Client: The target is an Hfq-related domain-containing protein from Cyanophyceae.

Target sequence: MTEFNTGYPSVRRIQSFVKVKGEVEIKLLTNDVIIGKILWQDPHYLCVVDRSSTREFMIPRQAIAYVKA

Starting nanobody, numbered sequentially: QVQLQESGGGLVQAGGSLRLSCAASGGDIDYLTMAWFRQAPGKAREFAAGIDGLFGKTDYEDSVKGRFTISRDNAKNTMYLQMNSLKPEDTAVYYCAAGPVGTSDDFRGEDNYDYWGKGTQVTVSS

Consultant: All structures and binding effects here are model predictions, not experimental findings.

Client: What do F55→Y and G99→F do together in the nanobody?

Consultant: The pair is predicted to be deleterious. F55, in CDR2, lies against the target's G36, K37, V49, D50 and R51, while G99, in CDR3, has no stable contact. The variant has no reliable pose, and neither substitution can be singled out.

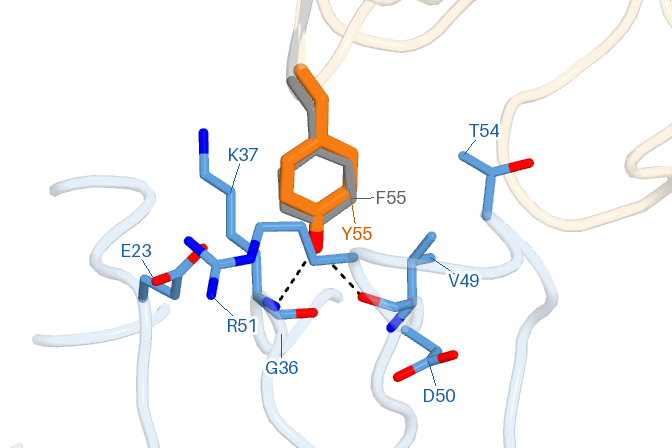
F55→Y near the target's K37, V49 and R51, with the old side chain gray, the new one orange and target residues blue. Throughout, dashed lines are the polar contacts of just the one model drawn; the text follows the consensus of the predictions, so the two can differ.

Client: And L54→I with F55→Y?

Consultant: That ranks far lower. L54, in CDR2, hydrogen-bonds to the target's K37 through its backbone and rests against K37, L39 and V49. Two neighboring contact residues change at once, and the model cannot place the binder confidently.

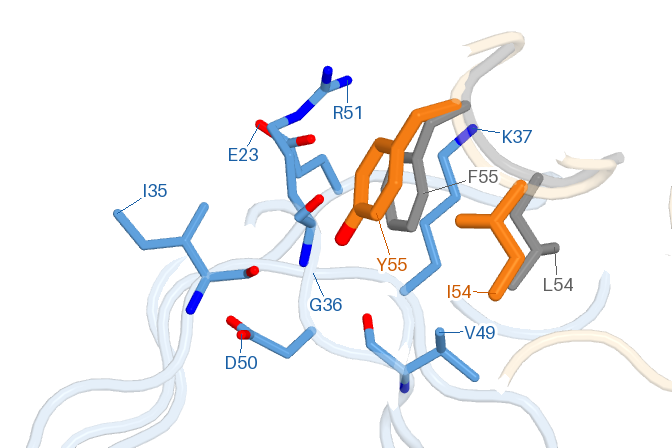
L54→I and F55→Y near the target's K37, V49 and R51.

Client: What about F55→Y with G102→H?

Consultant: It is predicted to bind much more weakly, with no dependable pose. G102, in CDR3, makes a backbone-to-backbone hydrogen bond with the target's E56. Histidine might crowd that approach, but tyrosine could also be responsible.

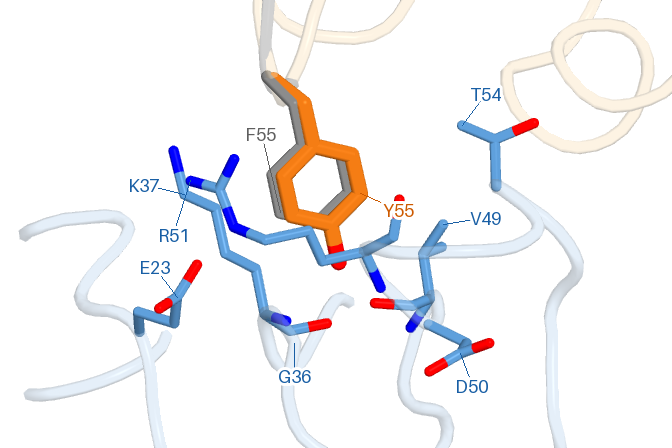
F55→Y near the target's G36, K37 and V49.

Client: How does E110→P fare?

Consultant: It is predicted to be neutral. Neither residue at this CDR3 position keeps contact with the target, so the starting sequence remains the best design so far.

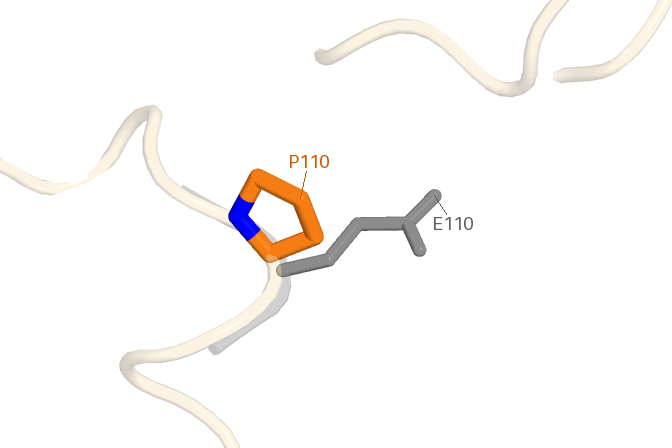
E110→P, with no target residue close enough to draw.

Client: What happens with D28→Q?

Consultant: The design ranks far lower. D28, in CDR1, forms a salt bridge with the target's K21. Glutamine has no charge to pair with lysine, which may be why the pose becomes uncertain.

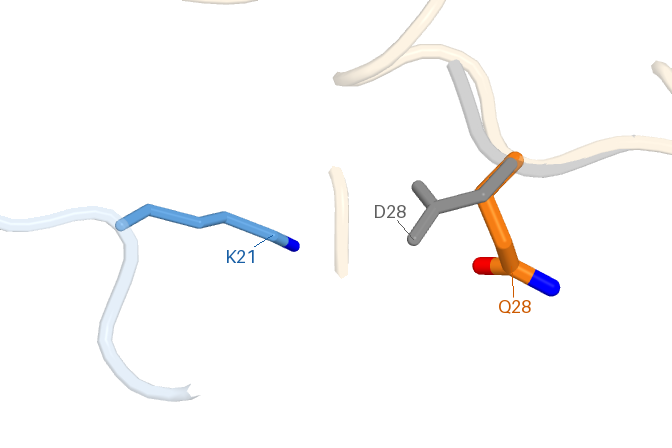
D28→Q near the target's K21.

Client: And F55→K?

Consultant: This step is predicted to be strongly deleterious, and no convincing pose emerges. Lysine probably cannot replace the ring's flat contact with the target's G36 and V49, and it brings positive charge near K37 and R51.

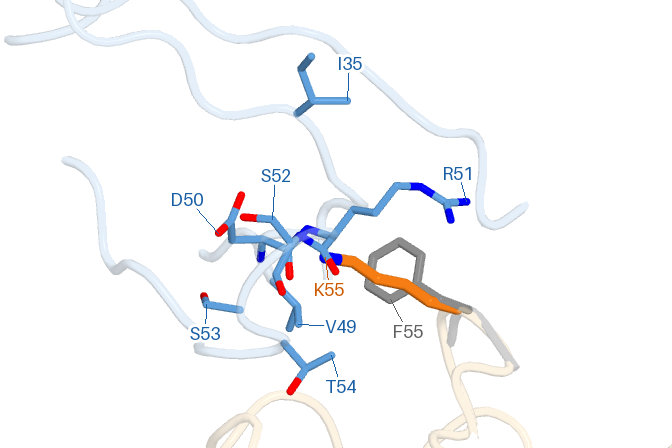
F55→K near the target's V49, D50 and R51.

Client: What does K57→R do?

Consultant: It ranks lower. K57, in CDR2, hydrogen-bonds to the backbone of the target's S52. Arginine keeps the charge, but its broader tip may fit poorly; the pose is too uncertain to tell.

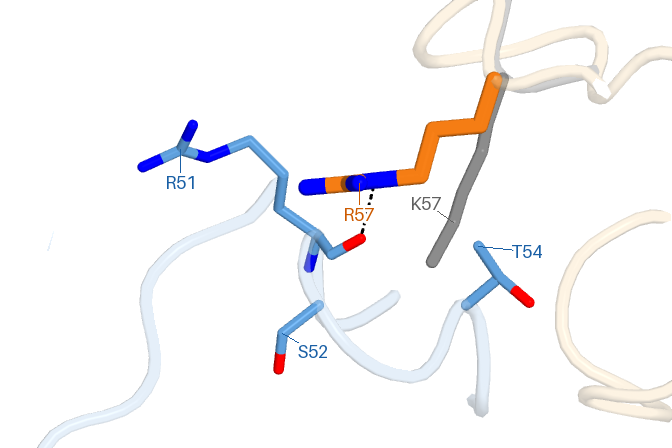
K57→R near the target's R51, S52 and T54.

Client: How about T103→R?

Consultant: It is predicted to bind more tightly and becomes the best design so far. In CDR3, T103 only grazes the target's T54 and R55, and arginine only grazes R55, so the contacts do not explain the gain.

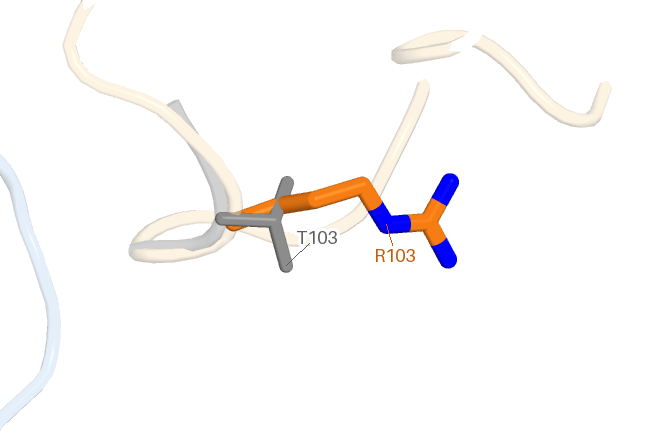
T103→R, with no target residue close enough to draw.

Client: With R103 in place, what does D105→S do?

Consultant: The ranking is about the same, so D105 stays. This CDR3 aspartate sits against the target's R55, and serine touches both R55 and S53. The negative charge seems dispensable.

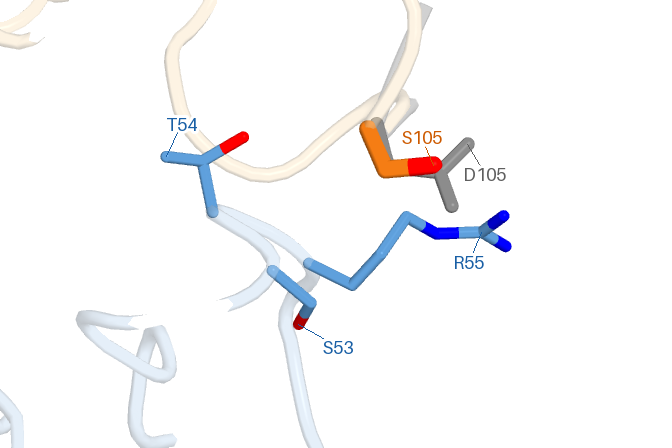
D105→S near the target's S53, T54 and R55.

Client: And D111→S?

Consultant: That is predicted to be neutral and is not kept. Neither side chain at this CDR3 position engages the target consistently.

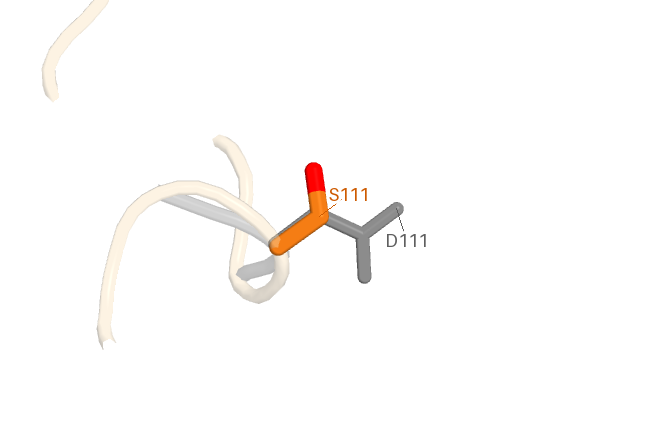
D111→S, with no target residue close enough to draw.

Client: What comes of G102→D?

Consultant: The variant is predicted to bind far more weakly and has no reliable pose. Glycine's backbone pairs with that of the target's E56. Aspartate adds bulk and negative charge near that glutamate and restricts the backbone, any of which could disrupt the pairing.

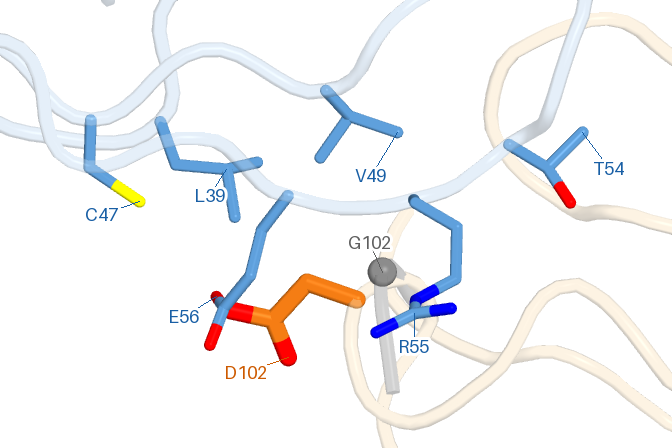
G102→D near the target's T54, R55 and E56.

Client: What about L54→V?

Consultant: It ranks lower. Valine keeps the backbone bond to the target's K37 and still touches K37 and V49, but loses L39, suggesting it is too short. The binder's K57 gains contact with T54 but loses a hydrogen bond to the R51 backbone, and its S104 loses one to T54.

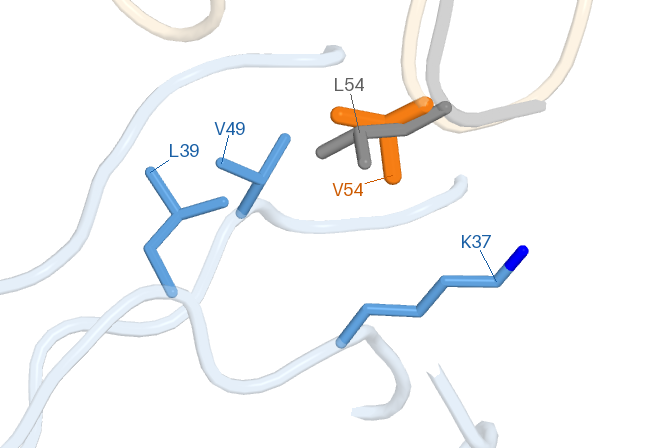
L54→V near the target's K37, L39 and V49.

Client: How does D30→Y fare?

Consultant: This substitution is predicted to be beneficial and joins R103 in the best design so far. In CDR1, tyrosine gives up aspartate's salt bridge with the target's K21, still leans on that lysine, and hydrogen-bonds to K37. Its reach may outweigh the lost charge, even though the binder's Y31 loses contact with K21 and L54 stops packing against K37.

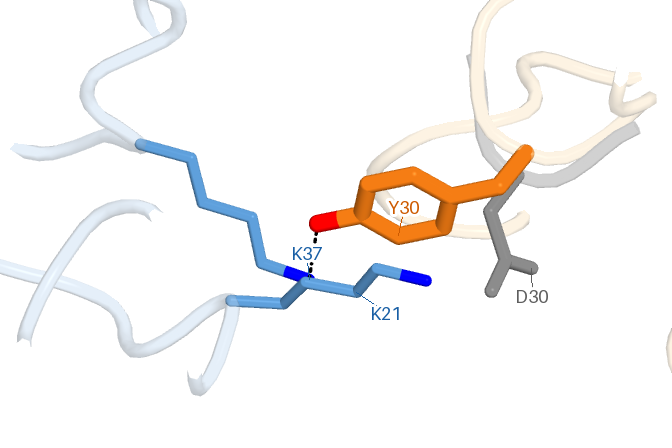
D30→Y near the target's K21 and K37.

Client: On that design, what do F55→Y and D105→S do?

Consultant: Together they rank far lower. Tyrosine hydrogen-bonds to the backbone of the target's K37 and V49 and touches E23, but loses the ring's packing against G36 and V49. Serine keeps R55 and loses S53. Extra hydrogen bonds evidently do not guarantee a better fit.

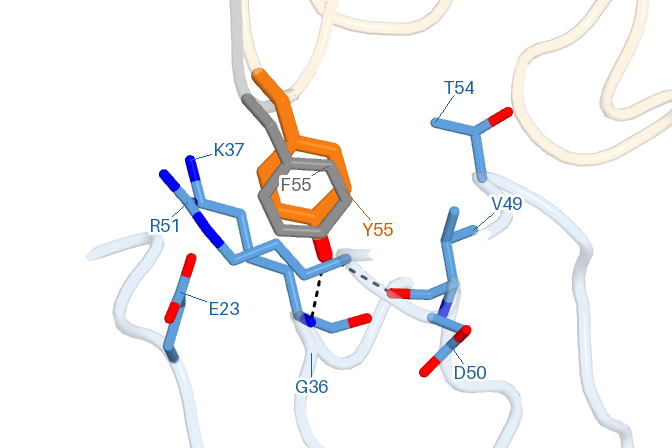
F55→Y near the target's E23, G36, K37 and V49.

Client: And D105→S alone on the same design?

Consultant: It is predicted to be neutral, so D105 stays. Serine again keeps the target's R55 and loses S53. That points to F55→Y as the cause of the previous drop, perhaps because making room for the hydroxyl displaces the ring.

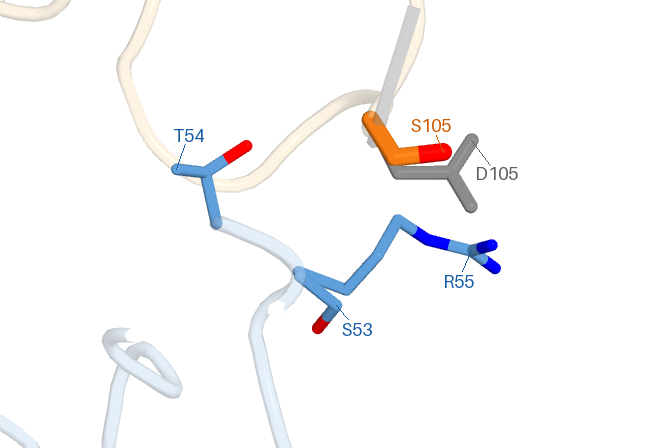
D105→S near the target's S53, T54 and R55.

Client: What about L54→F with F107→Y?

Consultant: The pair is predicted to bind more tightly, and both carry forward. F54 keeps the backbone bond to the target's K37 and contact with L39 and V49, and restores packing against K37. In CDR3, Y107 hydrogen-bonds to T54, where phenylalanine had no lasting contact. Meanwhile the binder's V101 loses L39, S104 loses its bond to T54, and D105 loses S53. Either substitution, or both, could account for the gain.

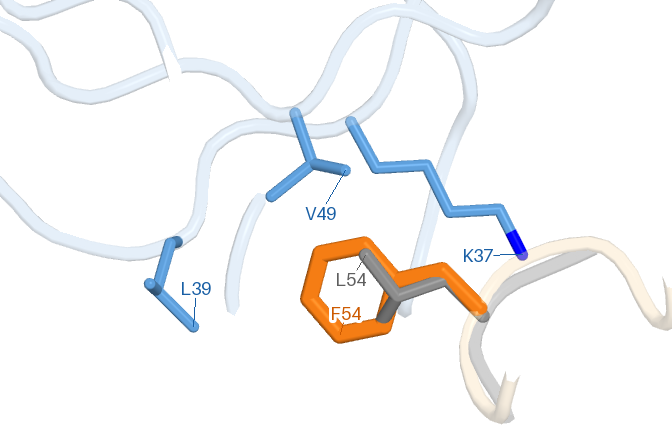
L54→F near the target's K37, L39 and V49.

Client: What does F55→P do?

Consultant: It is predicted to be strongly deleterious, leaving no trustworthy pose. F55 now spans the target's E23, G36, K37, V49, D50 and R51. Proline probably cannot cover that surface and may distort CDR2.

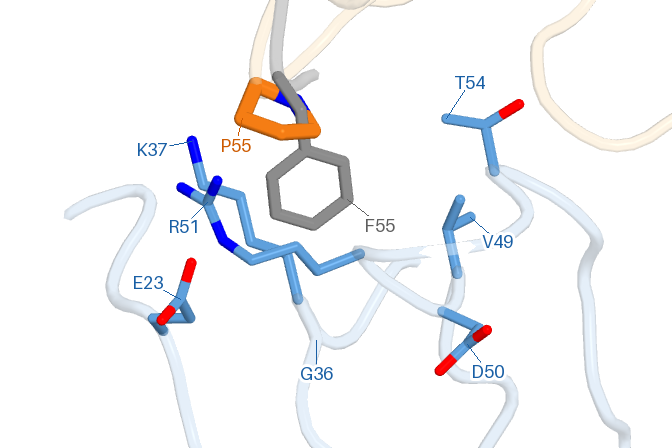
F55→P near the target's G36, K37, V49 and R51.

Client: And F55→D with K57→Q?

Consultant: That ranks far lower, with no well-defined pose. Aspartate removes the ring and puts negative charge near the target's E23 and D50. Glutamine shortens and neutralizes the side chain that bonds to the S52 backbone and touches T54. Their effects cannot be separated.

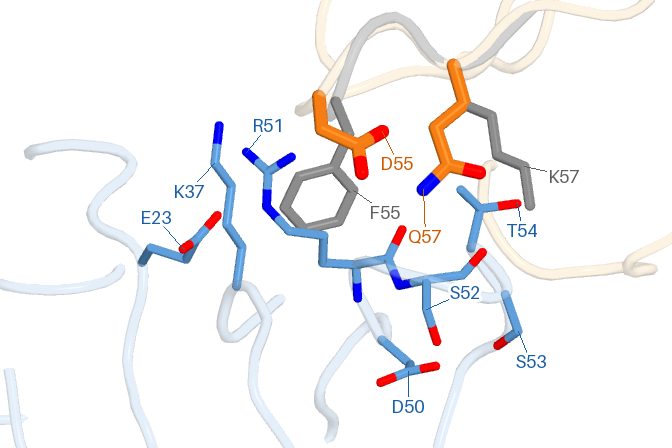
F55→D and K57→Q near the target's E23, D50, S52 and T54.

Client: Which design is best overall?

Consultant: The one carrying D30→Y, L54→F, T103→R and F107→Y. It ranks far higher than the start, and its predicted interface is moderately confident.

Its sequence: QVQLQESGGGLVQAGGSLRLSCAASGGDIYYLTMAWFRQAPGKAREFAAGIDGFFGKTDYEDSVKGRFTISRDNAKNTMYLQMNSLKPEDTAVYYCAAGPVGRSDDYRGEDNYDYWGKGTQVTVSS

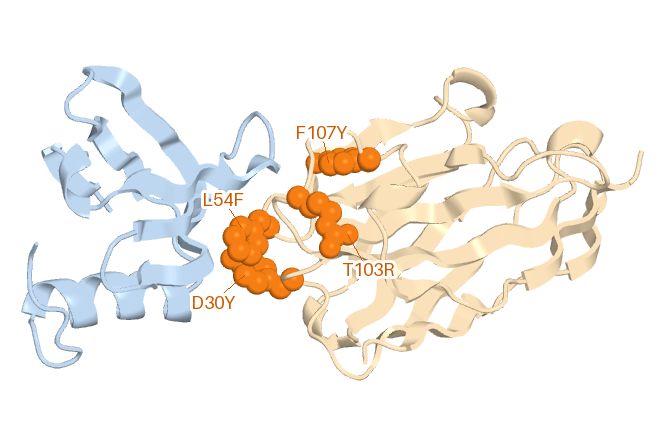
The whole final complex, with the target pale blue, the binder pale orange and side chains that differ from the start as orange spheres.

Client: What does this target want from a binder?

Consultant: The predictions favor large hydrophobic side chains in CDR2 over the target's strand residues G36, K37, L39 and V49. That means phenylalanine at binder position 55, and leucine or phenylalanine at 54, the latter assessed only alongside Y107. Around this core they favor K57 against the target's S52 backbone, G102 pairing with E56, Y30 on K21, Y31 on L39, and possibly Y107 bonding to T54. R103 is favored for unclear reasons, and D28 is worth keeping, although its salt bridge does not persist in the final model. Binder positions 105, 110 and 111 tolerate the substitutions tried.

The predictions argue against tyrosine, proline or a charged residue at 55, valine at 54, arginine at 57, glutamine at 28, and replacing glycine at 102.